# Mutating a nanobody against a MarR family regulator

The starting design is a nanobody that sits against a helical stretch of its target, a DNA-binding MarR family transcriptional regulator from Thermomonosporaceae. All structures and effects here are a model's predictions, plausible but untested by experiment.

Target: MTAPDRAKLIAELGHQARVSTAWTVLLHHAIASRSGINVTDMQCINLLQLRGPMTPGQLAQAMFLTTGGAITALIDRLEKAGMVRRRRDDADRRRVIVEATKDAPVAELGARFRPVAEMYGELLETYSDEQLELILDYLARTNEASPGVIERVKHLG

Starting nanobody: QVQLQESGGGLVQPGGSLRLSCAASGGTFSLINPSWVRQAPGEGREWVSSIYAFYDLTFYADSVKGRFTIARDNVKNTLYLLMDSLKSDDTAVYYCAKNRRVDGRYVFTHWGQGTQVTVSS

A model of the two together, with the target as the first chain:
Amino acid sequence: MTAPDRAKLIAELGHQARVSTAWTVLLHHAIASRSGINVTDMQCINLLQLRGPMTPGQLAQAMFLTTGGAITALIDRLEKAGMVRRRRDDADRRRVIVEATKDAPVAELGARFRPVAEMYGELLETYSDEQLELILDYLARTNEASPGVIERVKHLG
Amino acid sequence: QVQLQESGGGLVQPGGSLRLSCAASGGTFSLINPSWVRQAPGEGREWVSSIYAFYDLTFYADSVKGRFTIARDNVKNTLYLLMDSLKSDDTAVYYCAKNRRVDGRYVFTHWGQGTQVTVSS
């Protein structure tokens, strides 16, 4: 591969990343709308499922929220919807822990991803194991770098 | 191509339990959308349950929801159907199949020979 060919390939990857982001935003809005919540609410549930129970402060930090009122209002809304619950931390009972429920509202939210799981299942089946390992490596490294990139963006003048 | 073979069926009393297994070769269940489908005597095939590798989603027919559990073991390359609280209406030959969505409809391909489940007192 020549240097001009490599530059063109990298530019095309950037283009596809922008297109993919646009579709992901629209998809998440559609799923959240069908679930009676907003996209930020859905992301909160996603983080609790990925990382486990958290204090409200930890959750606000993980979501890059800057006001304590915002996270409290979000948790209240989700608790009323039956999607999260508050409990006392076993290790320090002065601390409140927020966790996603395993109740019907969360199960129904998950089920609305069925068309996405169908599409990816069929698509990924067309790749070899070696190709899947490469795709996984790319995604994993991007995910690892993302918190740092978000912090840098927040501090742009 | 994936080749599928079912096992674990048998005769059981109402309220009993069985675990069905489906062995796959020529591919992995993690890359296909496997399903359990059943056919009772003199009837058409009825979808029972599906599992989707991406997001690890599971779905069940209303007739079995709460009683059956679909699971997979990627190390053994095996799909399972754990059946509890069995009823006479569950009597059927059970097949594992690969499912796809074609033209807005579900199509099940790659049927095994099936395994007989009989629930009788």

Numbering runs sequentially along each chain. Every residue named from 110 upward is the target's, and the rest are the nanobody's.

In the CDR2 loop, Y52 hydrogen-bonds to target R114 and E118, while F54, Y55, L57 and F59 cover the surface nearby. CDR1 rests I32 against E125, and CDR3 adds polar contacts, including a salt bridge from K98 to E125. Each mutant is compared with the parent sequence, the best design so far.

## Y to I at position 55, R to F at position 101

Y55 lies against F113 and V116, and R101 makes a backbone hydrogen bond with E122. Can greasier residues substitute?

Prediction: Binding is weaker, and the model cannot place the nanobody reliably. Either mutation could be responsible.

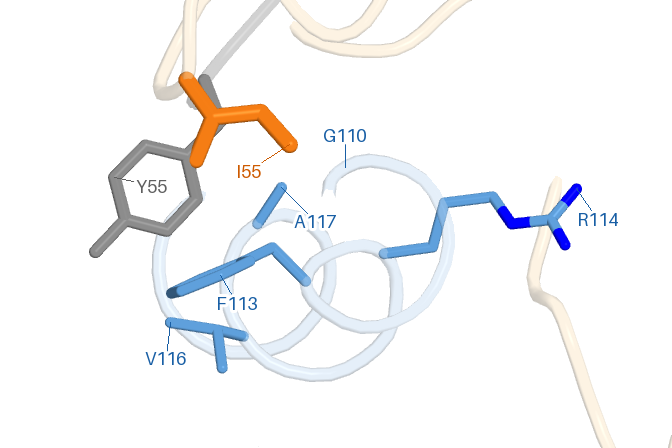
Y to I at position 55, old side chain gray and new orange, with target residues including F113 and V116 in blue. Dashes in these pictures mark polar contacts in a single prediction; the text counts only contacts that most of the models share.

## F to I at position 59

F59 touches A111 and R114. Does its ring matter?

Prediction: The mutation is neutral. I59 keeps only R114, while Y55 picks up A117, perhaps compensating.

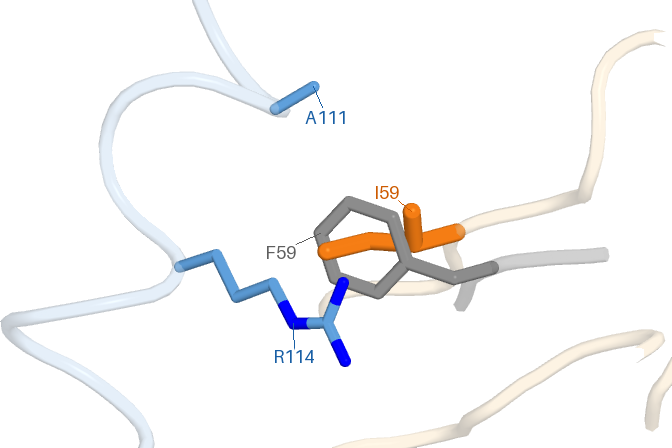
F to I at position 59, beside target A111 and R114.

## D to G at position 103, R to E at position 105

Neither CDR3 residue has a steady target partner. What does altering their charges do?

Prediction: Binding is essentially unchanged, probably because both positions remain out of contact.

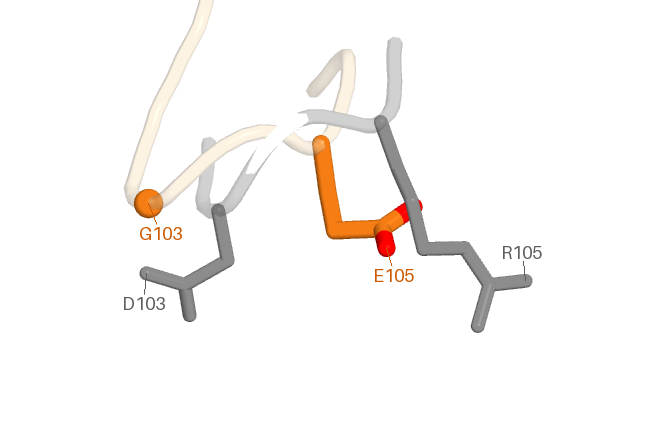
The mutations to G103 and E105, with no target residue close enough to draw.

## I to K at position 32, F to E at position 59

I32 meets E125, and F59 meets A111 and R114. How do complementary charges fare?

Prediction: The pair is severely damaging, leaving no dependable pose. Nonpolar packing may matter more here than matching charges.

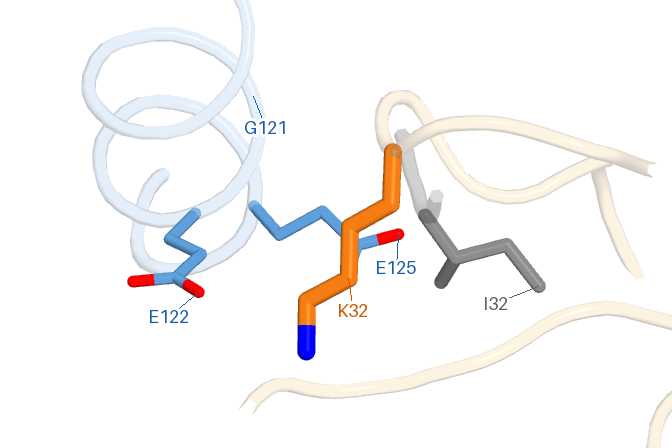
I to K at position 32, near target G121, E122 and E125.

## Y to M at position 55

Can a flexible chain replace the ring that covers F113 and V116?

Prediction: The swap is tolerated, without gain. M55 retains only F113, which may be enough hydrophobic contact.

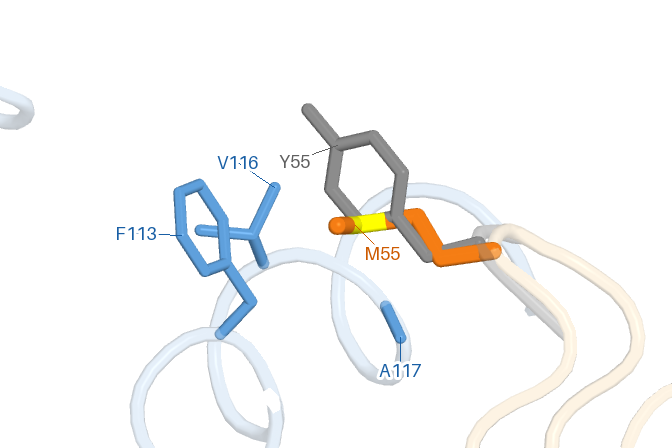
Y to M at position 55, with target F113, V116 and A117.

## R to Y at position 101, D to G at position 103

R101 has its backbone bond with E122, while D103 has no regular partner. What if both lose their charge?

Prediction: The effect is neutral. Y101 leans on E118, possibly offsetting the lost bond.

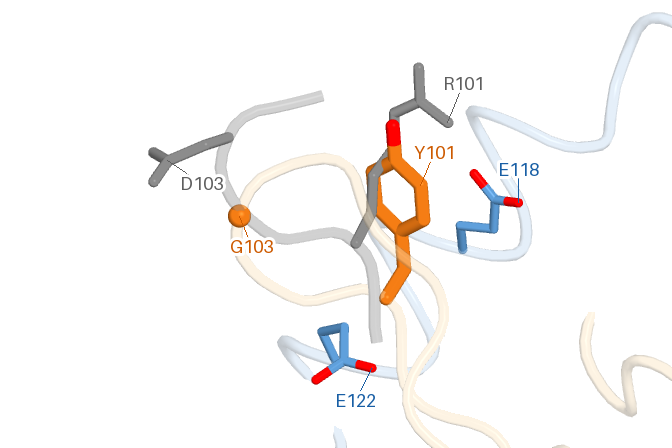
The mutations to Y101 and G103, with target E118 and E122.

## Y to L at position 52, R to K at position 100

Y52 bonds to R114 and E118 and touches A117, while R100 grazes E122. Can leucine and lysine fill in?

Prediction: The pair is deleterious. L52 keeps only A117 and K100 has no steady contact, although R101 gains a salt bridge to E118. Losing tyrosine's ring and hydroxyl is the likelier cause.

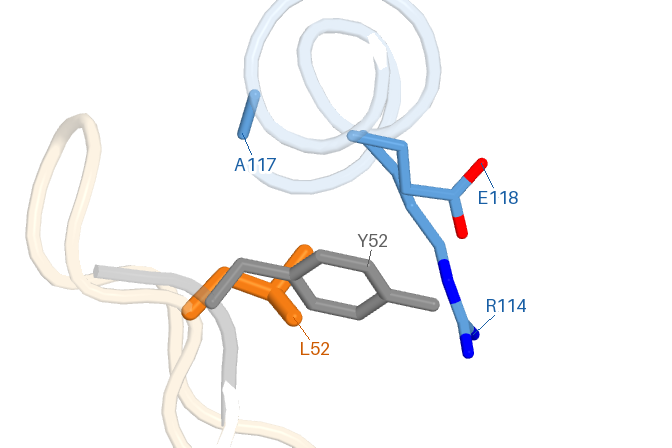
Y to L at position 52, facing target R114, A117 and E118.

## L to H at position 31, N to R at position 33

L31 brushes E125, and N33 skims E118, G121 and E122. How does this acidic patch receive histidine and arginine?

Prediction: Binding is much weaker, with no clear placement. Arginine may be too bulky, but its effect is not isolated.

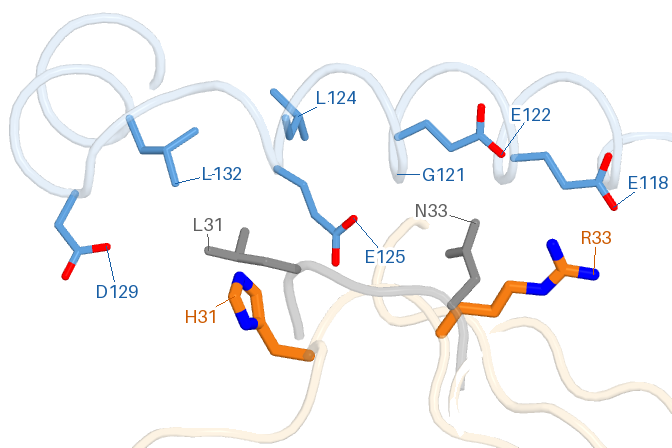
The mutations to H31 and R33, near target E118, G121, E122 and E125.

## I to V at position 32, Y to L at position 106

I32 rests on E125, and Y106 hydrogen-bonds to R114 and E118. What happens when both shrink?

Prediction: The pair is beneficial, and this mutant becomes the parent sequence. V32 keeps E125, L106 scarcely reaches its old partners, and R101 forms a salt bridge with E118. Removing the tyrosine may free E118 for that pairing, though either mutation could contribute.

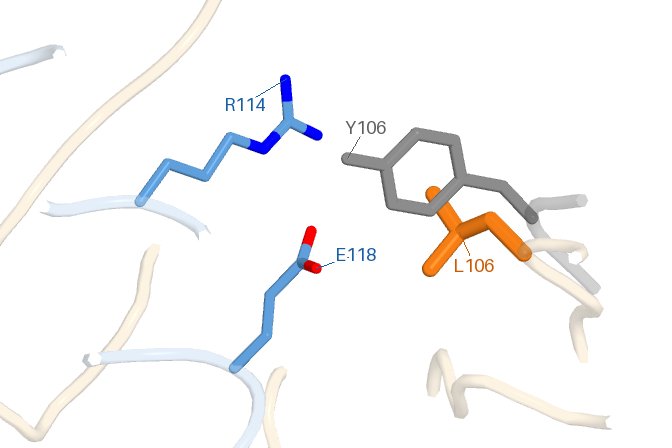
Y to L at position 106, beside target R114 and E118.

## P to M at position 34, R to H at position 100

P34 has no lasting target contact, and R100 only grazes E122. Do such marginal positions count?

Prediction: Binding is stronger, so both mutations carry forward. M34 stays off the target and H100 is still at the edge of E122, so the contacts do not explain the gain.

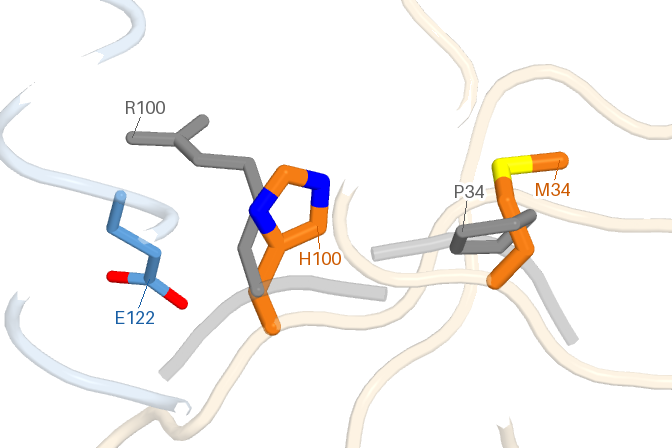
The mutations to M34 and H100, with target E122.

## S to E at position 30, R to Y at position 101

In this parent sequence, S30 hydrogen-bonds to E125, and R101 pairs with E118 close to the positive R114. Do glutamate and tyrosine suit these spots?

Prediction: Together they are highly deleterious, and no convincing pose emerges. E30 may repel E125, and tyrosine cannot supply the salt bridge R101 now makes.

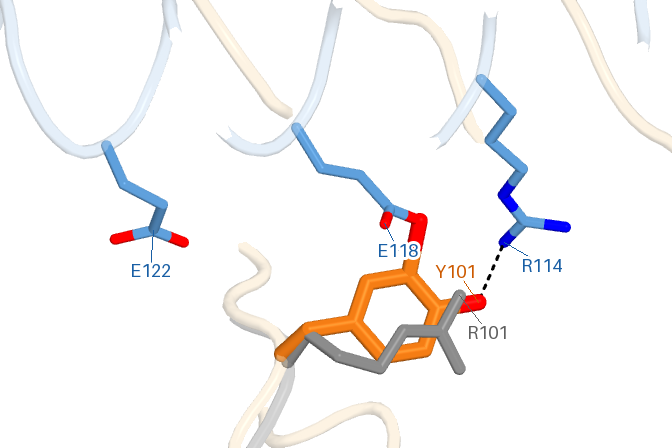
R to Y at position 101, near target R114, E118 and E122.

## Y to K at position 52, K to Y at position 98

Y52 bonds to R114 and E118, and K98 pairs with E125. Can they trade side chains?

Prediction: The exchange is very damaging, leaving the pose uncertain. It probably removes two polar anchors at once.

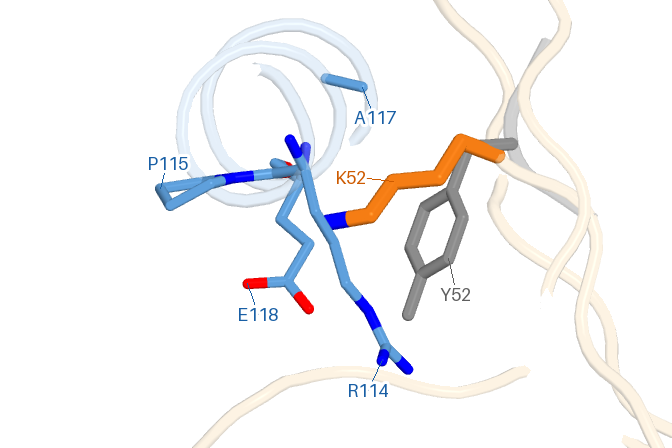
Y to K at position 52, overlaid on the parent's pose beside target R114, A117 and E118.

## F to S at position 29

F29 makes no consistent target contact. What does a small polar residue do here?

Prediction: Serine is advantageous and joins the parent sequence. It only brushes E125, too little to explain the result, though CDR1 may settle differently.

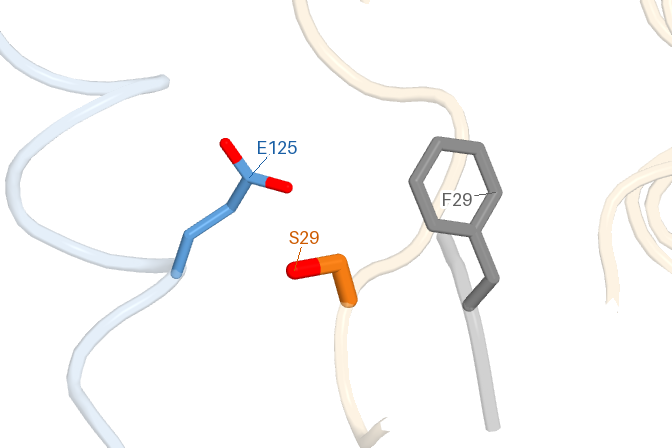
F to S at position 29, near target E125.

## V to G at position 32, R to Y at position 101

V32 now covers G121 and E125, while R101 pairs with E118. How do glycine and tyrosine compare?

Prediction: Binding is far weaker. G32 hardly reaches E125, and N33 loses a hydrogen bond to the E118 backbone. Y101 hydrogen-bonds with E118 and E122, apparently too little to replace the lost packing and salt bridge.

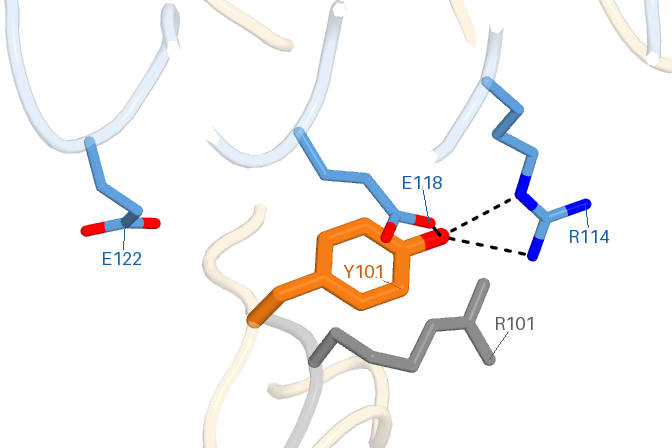
R to Y at position 101, with target R114, E118 and E122.

## N to L at position 33, Y to N at position 52

N33 bonds to the E118 backbone, and Y52 to R114 and E118. Can leucine and asparagine take over?

Prediction: This mutant is strongly deleterious. L33 contacts G121 and E122, and N52 bonds to the A117 backbone, but V32 loses its packing and H100 a hydrogen bond to E122. The disruption seems to spread across the loops.

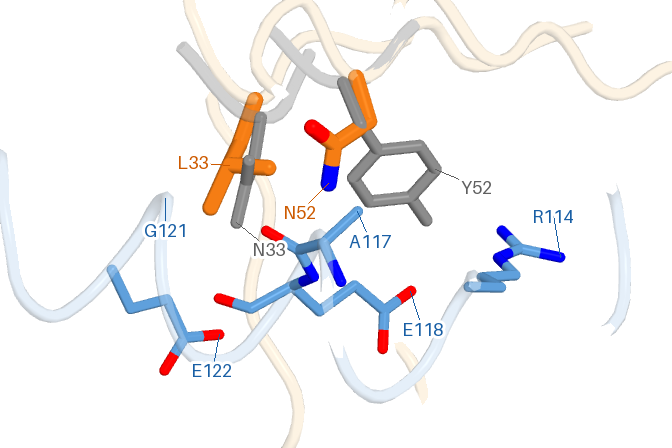
The mutations to L33 and N52, with target R114, A117, E118, G121 and E122.

## Y to H at position 52, F to W at position 59

Y52 engages R114, A117 and E118, and F59 lies on A111 and R114. Will other aromatic rings serve?

Prediction: Binding is much weaker, with no trustworthy pose. Histidine may lack tyrosine's reach, or tryptophan may crowd R114.

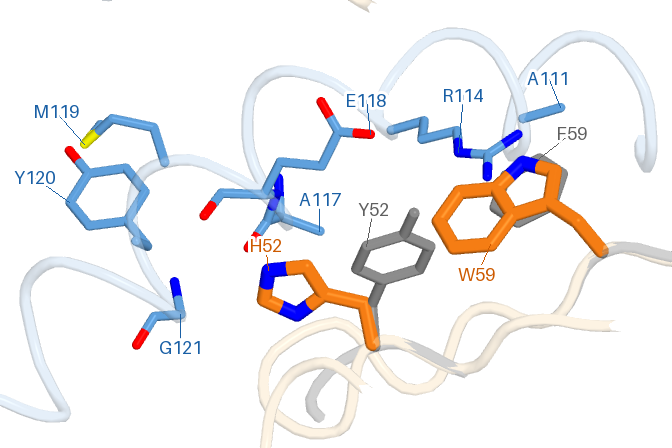
The mutations to H52 and W59, overlaid on the parent's pose near target A111, R114 and E118.

## F to V at position 54, F to L at position 59

F54 spans A117, Y120 and L124, while F59 touches A111 and R114. What about smaller hydrophobic residues?

Prediction: The pair is damaging. L59 keeps both partners, but V54 misses L124. Elsewhere, L57 leaves F113 and H100 loses its E122 bond, while S30, Y55 and R101 gain contacts. Since isoleucine is tolerated at 59, position 54 is the likelier cause.

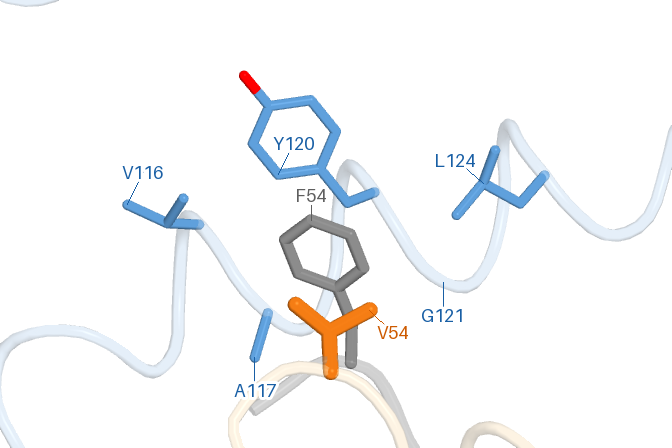
F to V at position 54, with target A117, Y120 and L124.

## What this target wants

The best design carries S29, V32, M34, H100 and L106. Its interface is confidently modelled, and its predicted binding is far stronger than the starting design's.

Final nanobody: QVQLQESGGGLVQPGGSLRLSCAASGGTSSLVNMSWVRQAPGEGREWVSSIYAFYDLTFYADSVKGRFTIARDNVKNTLYLLMDSLKSDDTAVYYCAKNHRVDGRLVFTHWGQGTQVTVSS

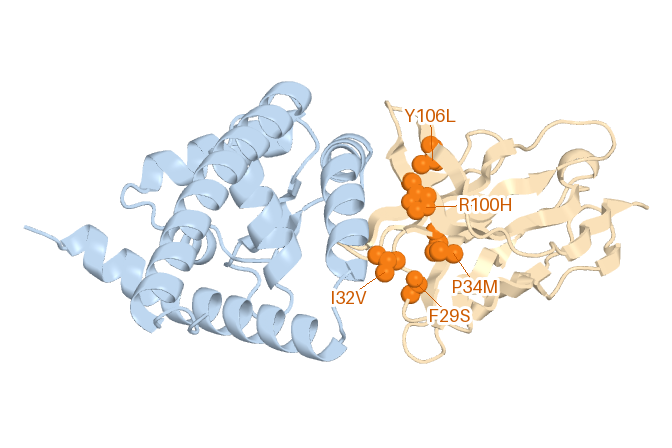
The final complex, target pale blue and nanobody pale orange, with mutated side chains as orange spheres.

The predictions favor tyrosine at 52, where one side chain packs on A117 and bonds to both R114 and E118. Every mutant replacing it fares worse, though each carries a second mutation. Around it they favor hydrophobic cover: a large residue at 54 to reach L124, Y55 and L57 over F113, and F59 against R114. Methionine at 55 and isoleucine at 59 are each tolerated.

Along the target's glutamates, the preferred partners are K98 for E125, R101 for E118 and H100 for E122, with a compact hydrophobic residue at 32 and a small hydrogen-bonding one at 33. Peripheral positions matter too, as S29 shows.

The predictions argue against combinations that put charge at 32 and 59, glycine at 32, bulk at 33 or an acid at 30, or that give up the salt bridges to E118 and E125.